User: What chemical problem does this site on bacterial cobalamin biosynthesis protein CbiX pose for a nanobody?

Target: MRAILLLGHGSKADGANQSMYQIAQLIKEKGGYETVECAFLGLSPPFIHHGIERCVSQGAREIIVIPYFLLAGEHVRRDLPKKVDEEKEKYPETDIILGPPIGFHPKLAEIILERINEVDGHNKRSQRY

Starting nanobody: QVQLAETGGGLVQPGGARTLSCAASESISSFNIMGWYRQAPGKPRELVAEIMSDGDTYYGDSLKGRFTISRDNAANTVNLQMNNLAPEDTALYYCNAITRIGLRDKNYWGQGTQVTVSS

Backbone model:
């Protein structure tokens, strides 16, 4: 069974990570994955080791880790592969794969254009969000 | 509403030891993960130690070997034994607990207990 682990930066605020959980739910529903988990690099748990453990406990033999970042700073590029390697050592019977971050993708431009249009529509008609 | 209460903070001499305790308003067996974090002035909050429901523990990179997290089911506390304390261990220490709701994790935090290592 292939599981997906979305990996974000994390936030102290209770609701700040809400959009990532909403995306995880959509990936599960639209992608047909039995297991989609969220974890964070820092600030508040769950951390990557919690997310990996949850995937394994649900029967995952393959875990695709997707960094939920638009920008990958030096610490992310250096530290994240090491953290993933630590989990590979802990779970030798599970194939843990670090995928690419969101980064650049043409669909991001489409999303930004939609947000711009929402501003125009909101200003023009004073409509609710 | 889950409430967490930390005790055991205070002033300690360098090289000393101290045990922090976190009491919960619910059974500690109801949480998937419990842990201790600390925050020194002007620094981000960092993981000190955590204990999972199966008893597995995890420690912050710089703290392994000096600190030990444990669960005391009889007292309904999660404890942090700190040894060989140094001025750099001066911080506000927070208890954390996590429950799971659907796909989401709900974090609960205590108000913290101050540990001050004198120089």
């Amino acid at each position: 069974m292939r599981a997906i682990l979305l990996l974000g930066h994390g936030s102290k605020a209770d609701g700040a990570n809400q959009s990532m959980y909403q995306i995880a739910q959509l990936i599960k529903e639209k992608g047909g994955y039995e297991t989609v988990e969220c974890a964070f690099l820092g600030l508040s748990p769950p951390f990557i080791h919690h997310g990996i453990e949850r995937c394994v406990s649900q029967g995952a033999r393959e875990i695709i880790v997707i960094p939920y970042f638009l920008l990958a700073g030096e610490h992310v590029r250096r530290d994240l592969p090491k953290k993933v390697d630590e989990e590979k050592e802990k779970y030798p019977e599970t194939d843990i794969i670090l995928g690419p971050p969101i980064g650049f993708h043409p669909k991001l431009a489409e999303i930004i254009l939609e947000r711009i249009n929402e501003v125009d529509g909101h200003n023009k008609r004073s409509q609710r969000y | 509403q889950v409430q967490l209460a930390e005790t055991g903070g205070g002033l300690v001499q360098p090289g000393g030891a101290r045990t922090l305790s976190c009491a919960a308003s619910e059974s500690i067996s109801s949480f998937n993960i419990m842990g201790w974090y600390r925050q020194a002035p002007g620094k981000p909050r960092e993981l000190v130690a955590e204990i999972m429901s199966d008893g597995d523990t995890y420690y912050g990179d710089s703290l392994k070997g000096r600190f030990t997290i444990s669960r005391d089911n009889a007292a309904n506390t999660v404890n942090l034994q700190m040894n060989n304390l140094a001025p750099e261990d001066t911080a506000l220490y927070y208890c954390n607990a996590i429950t799971r709701i659907g796909l989401r994790d709900k974090n609960y935090w205590g108000q913290g207990t101050q540990v001050t290592v004198s120089s």

Reply: The site mixes aromatic rings and prolines with acidic and basic side chains, so a binder must cover nonpolar surface while compensating any polar groups it strips of water. All structures and binding outcomes here are computed, and none is measured. Numbering runs sequentially along each chain, without an antibody scheme. The starting nanobody, our first parent, has no reliable pose.

User: What do Glu50Leu in CDR2 and Arg104Asn in CDR3 do?

Reply: Without a pose, neither old residue has known partners. Predicted affinity falls, and the parent stays. This design is also unplaced, so contacts cannot explain the drop.

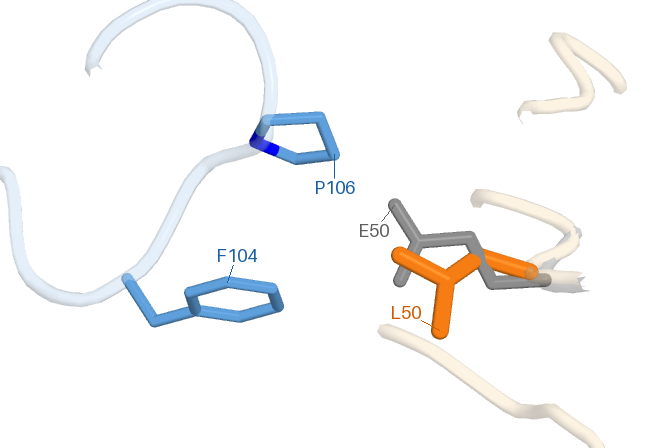
Glu50Leu near target Phe104 and Pro106, with the old binder overlaid on the new pose (old side chain gray, new orange, target residues blue). Here and below, any dashes link polar atoms that lie close in one sampled model; a bond that most other predictions lack is treated as absent in the text.

User: And Asn32Gly in CDR1 with Leu103Ile in CDR3?

Reply: Again, the old residues have no assignable contacts. Predicted affinity rises, and both edits carry forward. A credible pose emerges, with Ile103 against the target's helical Ala24 and Gln25, while Gly32 has no consistent partner. Branched isoleucine may fit that surface, or glycine may relax its loop; the two effects cannot be separated.

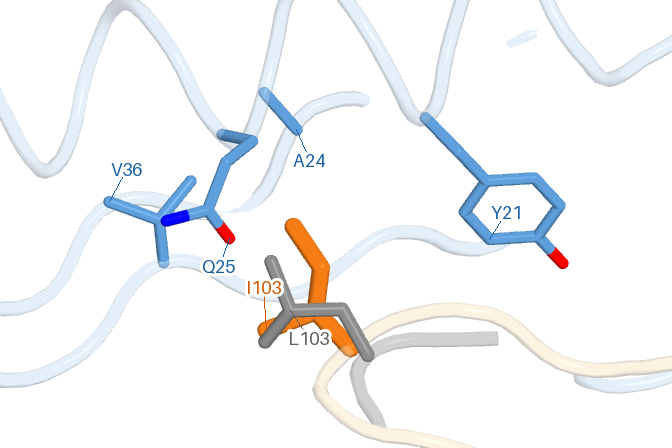
Leu103Ile with target Tyr21, Ala24, Gln25 and Val36.

User: How about Tyr58Thr in CDR2 with Asp105Glu in CDR3?

Reply: Tyr58 rests against target His49, while Asp105 touches target Pro46 and forms a salt bridge with target Arg54. Predicted affinity falls sharply, so the parent stands. The pose becomes unreliable. Threonine lacks the ring, and glutamate keeps the charge but extends its reach; either could be responsible.

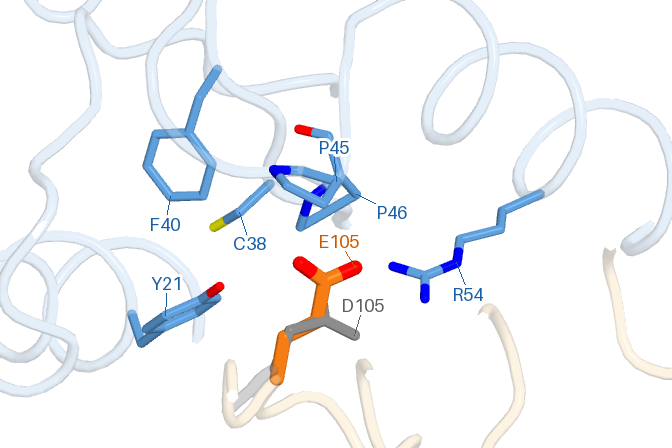
Asp105Glu overlaid on the parent's pose, near target Tyr21, Pro46 and Arg54.

User: What happens with Asn107Gly in CDR3?

Reply: Asn107 hydrogen-bonds to the backbone of Pro45 in a target loop. The edit brings a large fall in predicted affinity and is dropped. No dependable pose remains, probably because glycine removes the bonding amide and loosens CDR3.

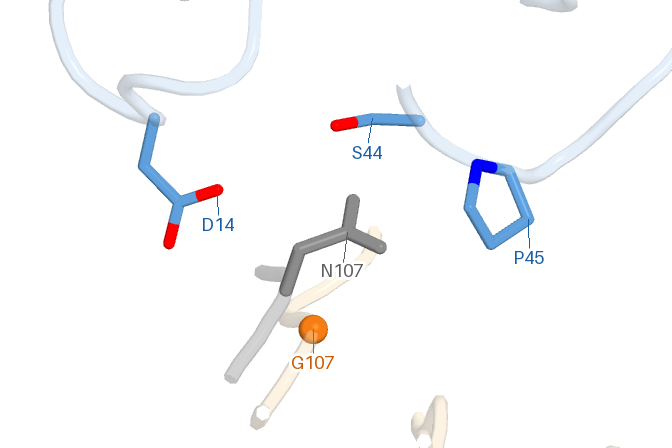
Asn107Gly with target Asp14, Ser44 and Pro45.

User: What about Ser53Thr and Asp54Asn, both in CDR2?

Reply: Neither old residue touches the target consistently. Predicted affinity rises, making this the parent. Asn54 hydrogen-bonds to target Glu53, and binder Glu50 gains contact with target His49, while Thr53 has no regular partner. A neutral hydrogen-bond donor plausibly suits the glutamate better than another acid, though this design does not isolate that edit.

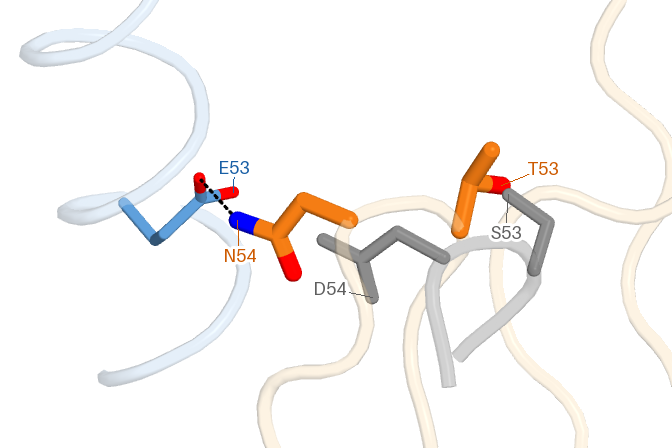
Asp54Asn and Ser53Thr with target Glu53.

User: And Glu50Thr?

Reply: Binder Glu50 touches and hydrogen-bonds to the target's helical His49 and His50. Predicted affinity rises substantially, and the edit is kept. Thr50 retains its contact and hydrogen bond with His50. Binder Asp56 now lies against His49 and bonds to it, and framework Leu47 meets target Phe47. The shorter, still polar side chain may let its neighbours settle closer. Leucine, tried earlier with another edit, could not supply that side-chain bond.

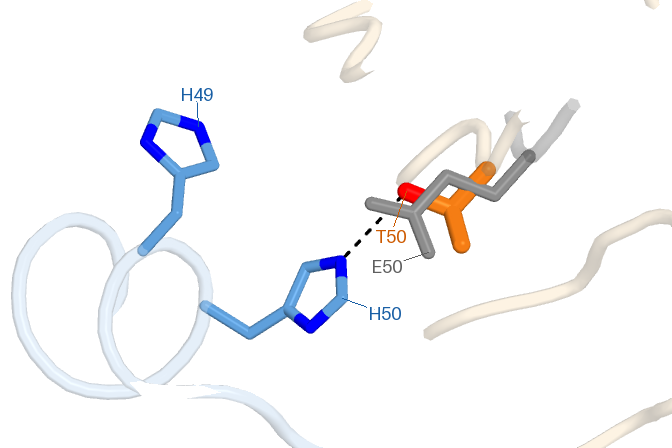
Glu50Thr with target His49 and His50.

User: What if Asp105Asn is paired with Asn107Asp?

Reply: Asp105 touches target Pro46, pairs with target Arg54 and now makes a backbone hydrogen bond to target Tyr21. Asn107 sits against target Pro45 and bonds to its backbone. Predicted affinity falls steeply, leaving the parent in place. The model cannot place this design with confidence. Net charge is conserved, but its location probably matters: Asn105 cannot form a salt bridge, and Asp107 cannot donate to a backbone carbonyl.

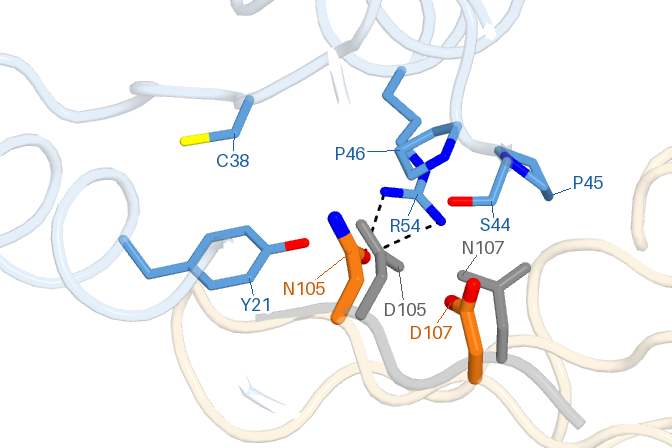
Asp105Asn and Asn107Asp near target Tyr21, Pro45, Pro46 and Arg54.

User: How do Tyr58Leu and Ile103Phe fare?

Reply: Tyr58 contacts target His49, and Ile103 lies on target Ala24 and Gln25. Both edits are discarded after a large fall in predicted affinity. The pose is uncertain. Leucine may fit the histidine poorly, or phenylalanine may crowd the helix.

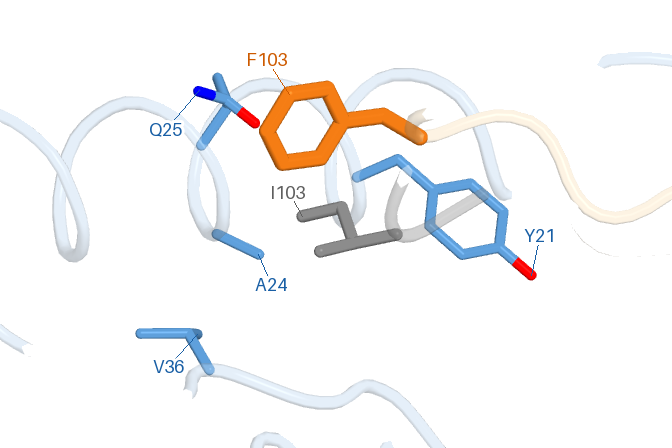
Ile103Phe overlaid on the parent's pose, near target Tyr21, Ala24, Gln25 and Val36.

User: And Tyr58Trp with Asp105Lys?

Reply: Tyr58 again meets target His49, and Asp105 engages target Tyr21, Pro46 and Arg54. Predicted affinity falls heavily, and the parent is retained. There is no trustworthy pose. Lysine would put positive charge beside arginine, a likely penalty, although the bulkier tryptophan could also contribute.

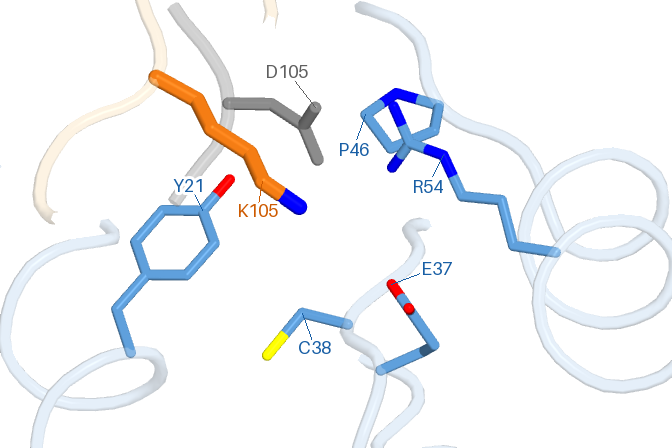
Asp105Lys overlaid on the parent's pose, near target Tyr21, Pro46 and Arg54.

User: What does Asn54Asp do alone?

Reply: Binder Asn54 hydrogen-bonds to target Glu53. With the acid restored, predicted affinity falls sharply, so asparagine stays. The design loses its defined pose. This isolates the position and supports the earlier inference: with size nearly unchanged, a donor becomes a charge that likely repels the glutamate.

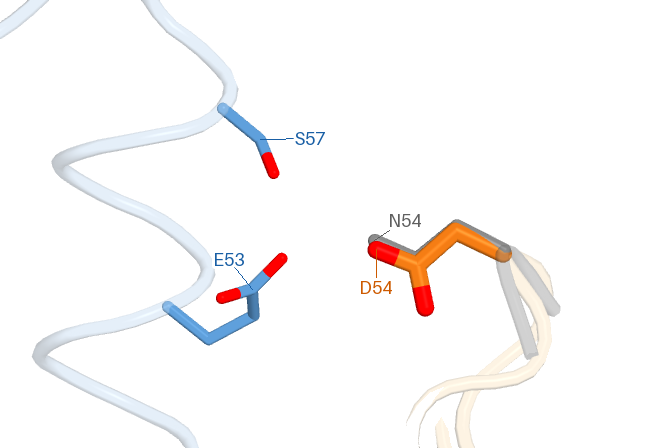
Asn54Asp overlaid on the parent's pose, near target Glu53 and Ser57.

User: What about Arg100Tyr in CDR3?

Reply: Arg100 forms a salt bridge with Glu37 on a target strand and lies against target Arg54 despite their like charges. A steep fall in predicted affinity follows, and the parent stays. No convincing pose survives. The salt bridge, which tyrosine cannot replace, seems to outweigh any repulsion between the arginines.

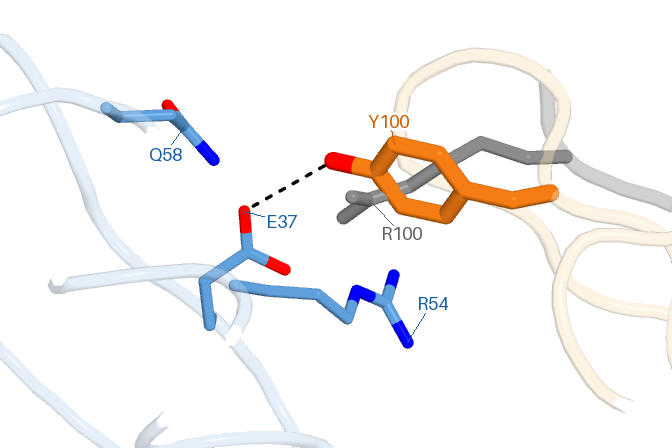
Arg100Tyr with target Glu37, Arg54 and Gln58.

User: And Asn54Asp together with Arg104Leu?

Reply: Asn54 bonds to target Glu53, and Arg104 leans on target Tyr21. Predicted affinity falls far below the parent's, and neither edit is kept. The binder's placement is unresolved. Asn54Asp alone already causes a large loss, so this says little about leucine at 104.

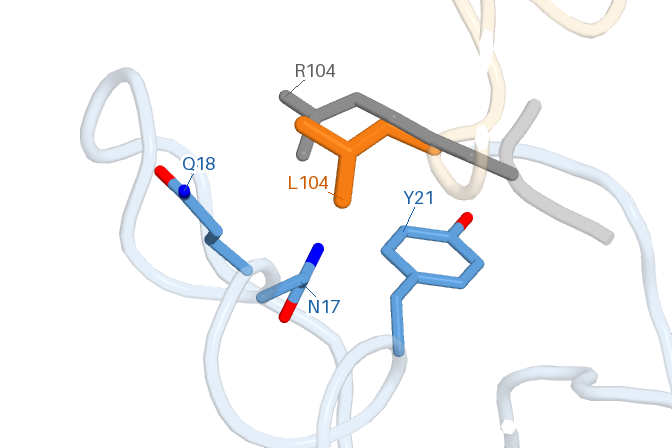
Arg104Leu overlaid on the parent's pose, near target Asn17, Gln18 and Tyr21.

User: How does Met52Ser in CDR2 compare?

Reply: Met52 nestles against target His50 and Glu53. Predicted affinity falls, and methionine is retained. Ser52 only grazes those residues. Binder Asp56 also loses its packing against target His49 and Glu53, and binder Asp105 loses its backbone bond to target Tyr21. Methionine's long side chain probably fills space that steadies the wider interface.

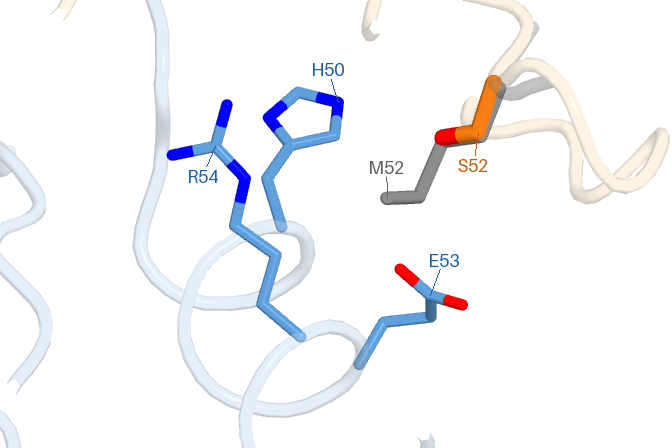
Met52Ser with target His50, Glu53 and Arg54.

User: What happens with Tyr58Gly and Arg100Ile?

Reply: Tyr58 touches target His49, while Arg100 pairs with target Glu37 and contacts target Arg54. The fall in predicted affinity is large, and the parent holds. No reliable pose is found. Losing the salt bridge would fit the Arg100Tyr result, but the missing ring at 58 may matter too.

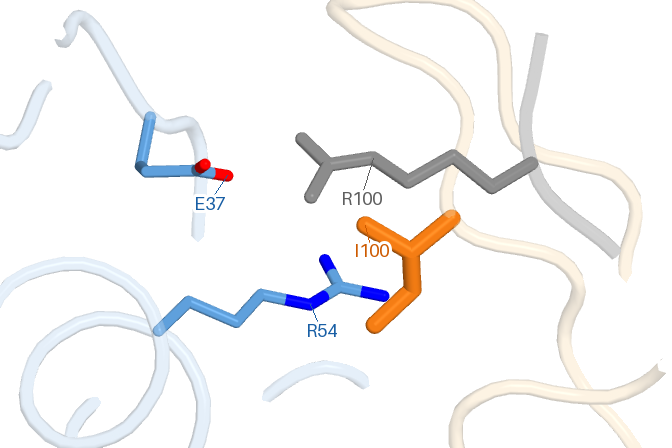
Arg100Ile overlaid on the parent's pose, near target Glu37 and Arg54.

User: And Asp56Arg in CDR2?

Reply: Asp56 hydrogen-bonds to target His49 and touches both it and target Glu53, a nearby like charge. Predicted affinity is essentially unchanged, so the parent stays. Arg56 lies against Glu53 and forms a salt bridge with it, but gives up His49. The gain and loss appear to cancel.

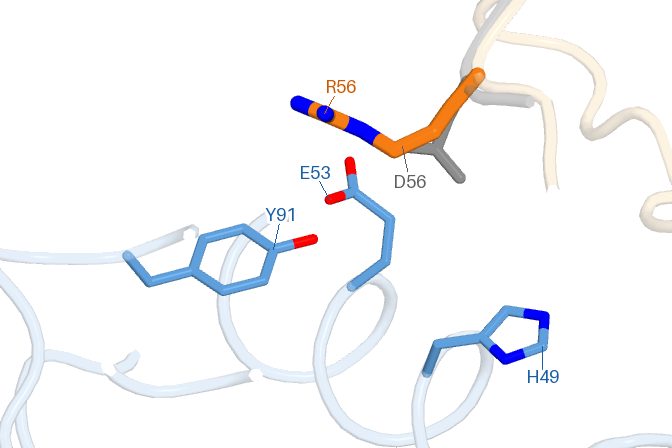
Asp56Arg with target His49, Glu53 and Tyr91.

User: Which design is best overall?

Reply: The one carrying Asn32Gly, Glu50Thr, Ser53Thr, Asp54Asn and Leu103Ile. Its predicted affinity is far above the start's, although the modelled interface is only moderately confident.

Final nanobody: QVQLAETGGGLVQPGGARTLSCAASESISSFGIMGWYRQAPGKPRELVATIMTNGDTYYGDSLKGRFTISRDNAANTVNLQMNNLAPEDTALYYCNAITRIGIRDKNYWGQGTQVTVSS

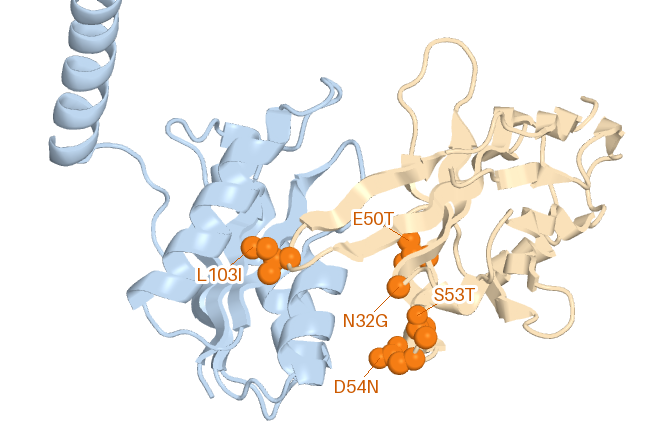
The final complex, with the target pale blue, the binder pale orange and side chains that differ from the start as orange spheres.

User: So what does this target want from a binder?

Reply: In CDR2, the predictions favor small, polar Thr50 against target His50, a space-filling Met52 beside it, and a neutral donor, Asn54, facing target Glu53. Binder position 56 accepts aspartate or arginine.

In CDR3, they favor positive Arg100 for target Glu37 and the amide of Asn107 for the target's Pro45 backbone. Short, acidic Asp105 opposite target Arg54, branched Ile103 on target Ala24, and CDR2's Tyr58 on target His49 also look worth keeping, though they were only ever changed alongside other positions.

The target's Pro45, Pro46 and Phe47 loop is covered largely by binder Tyr37, Leu47, Ile98 and Trp109. These were never edited, so their value is inferred from contacts alone.

In the binder, the predictions argue against an acid at 54, a much smaller residue at 52, and removing the charge at 100 or the amide at 107. They also suggest judging a new salt bridge by the contacts it displaces.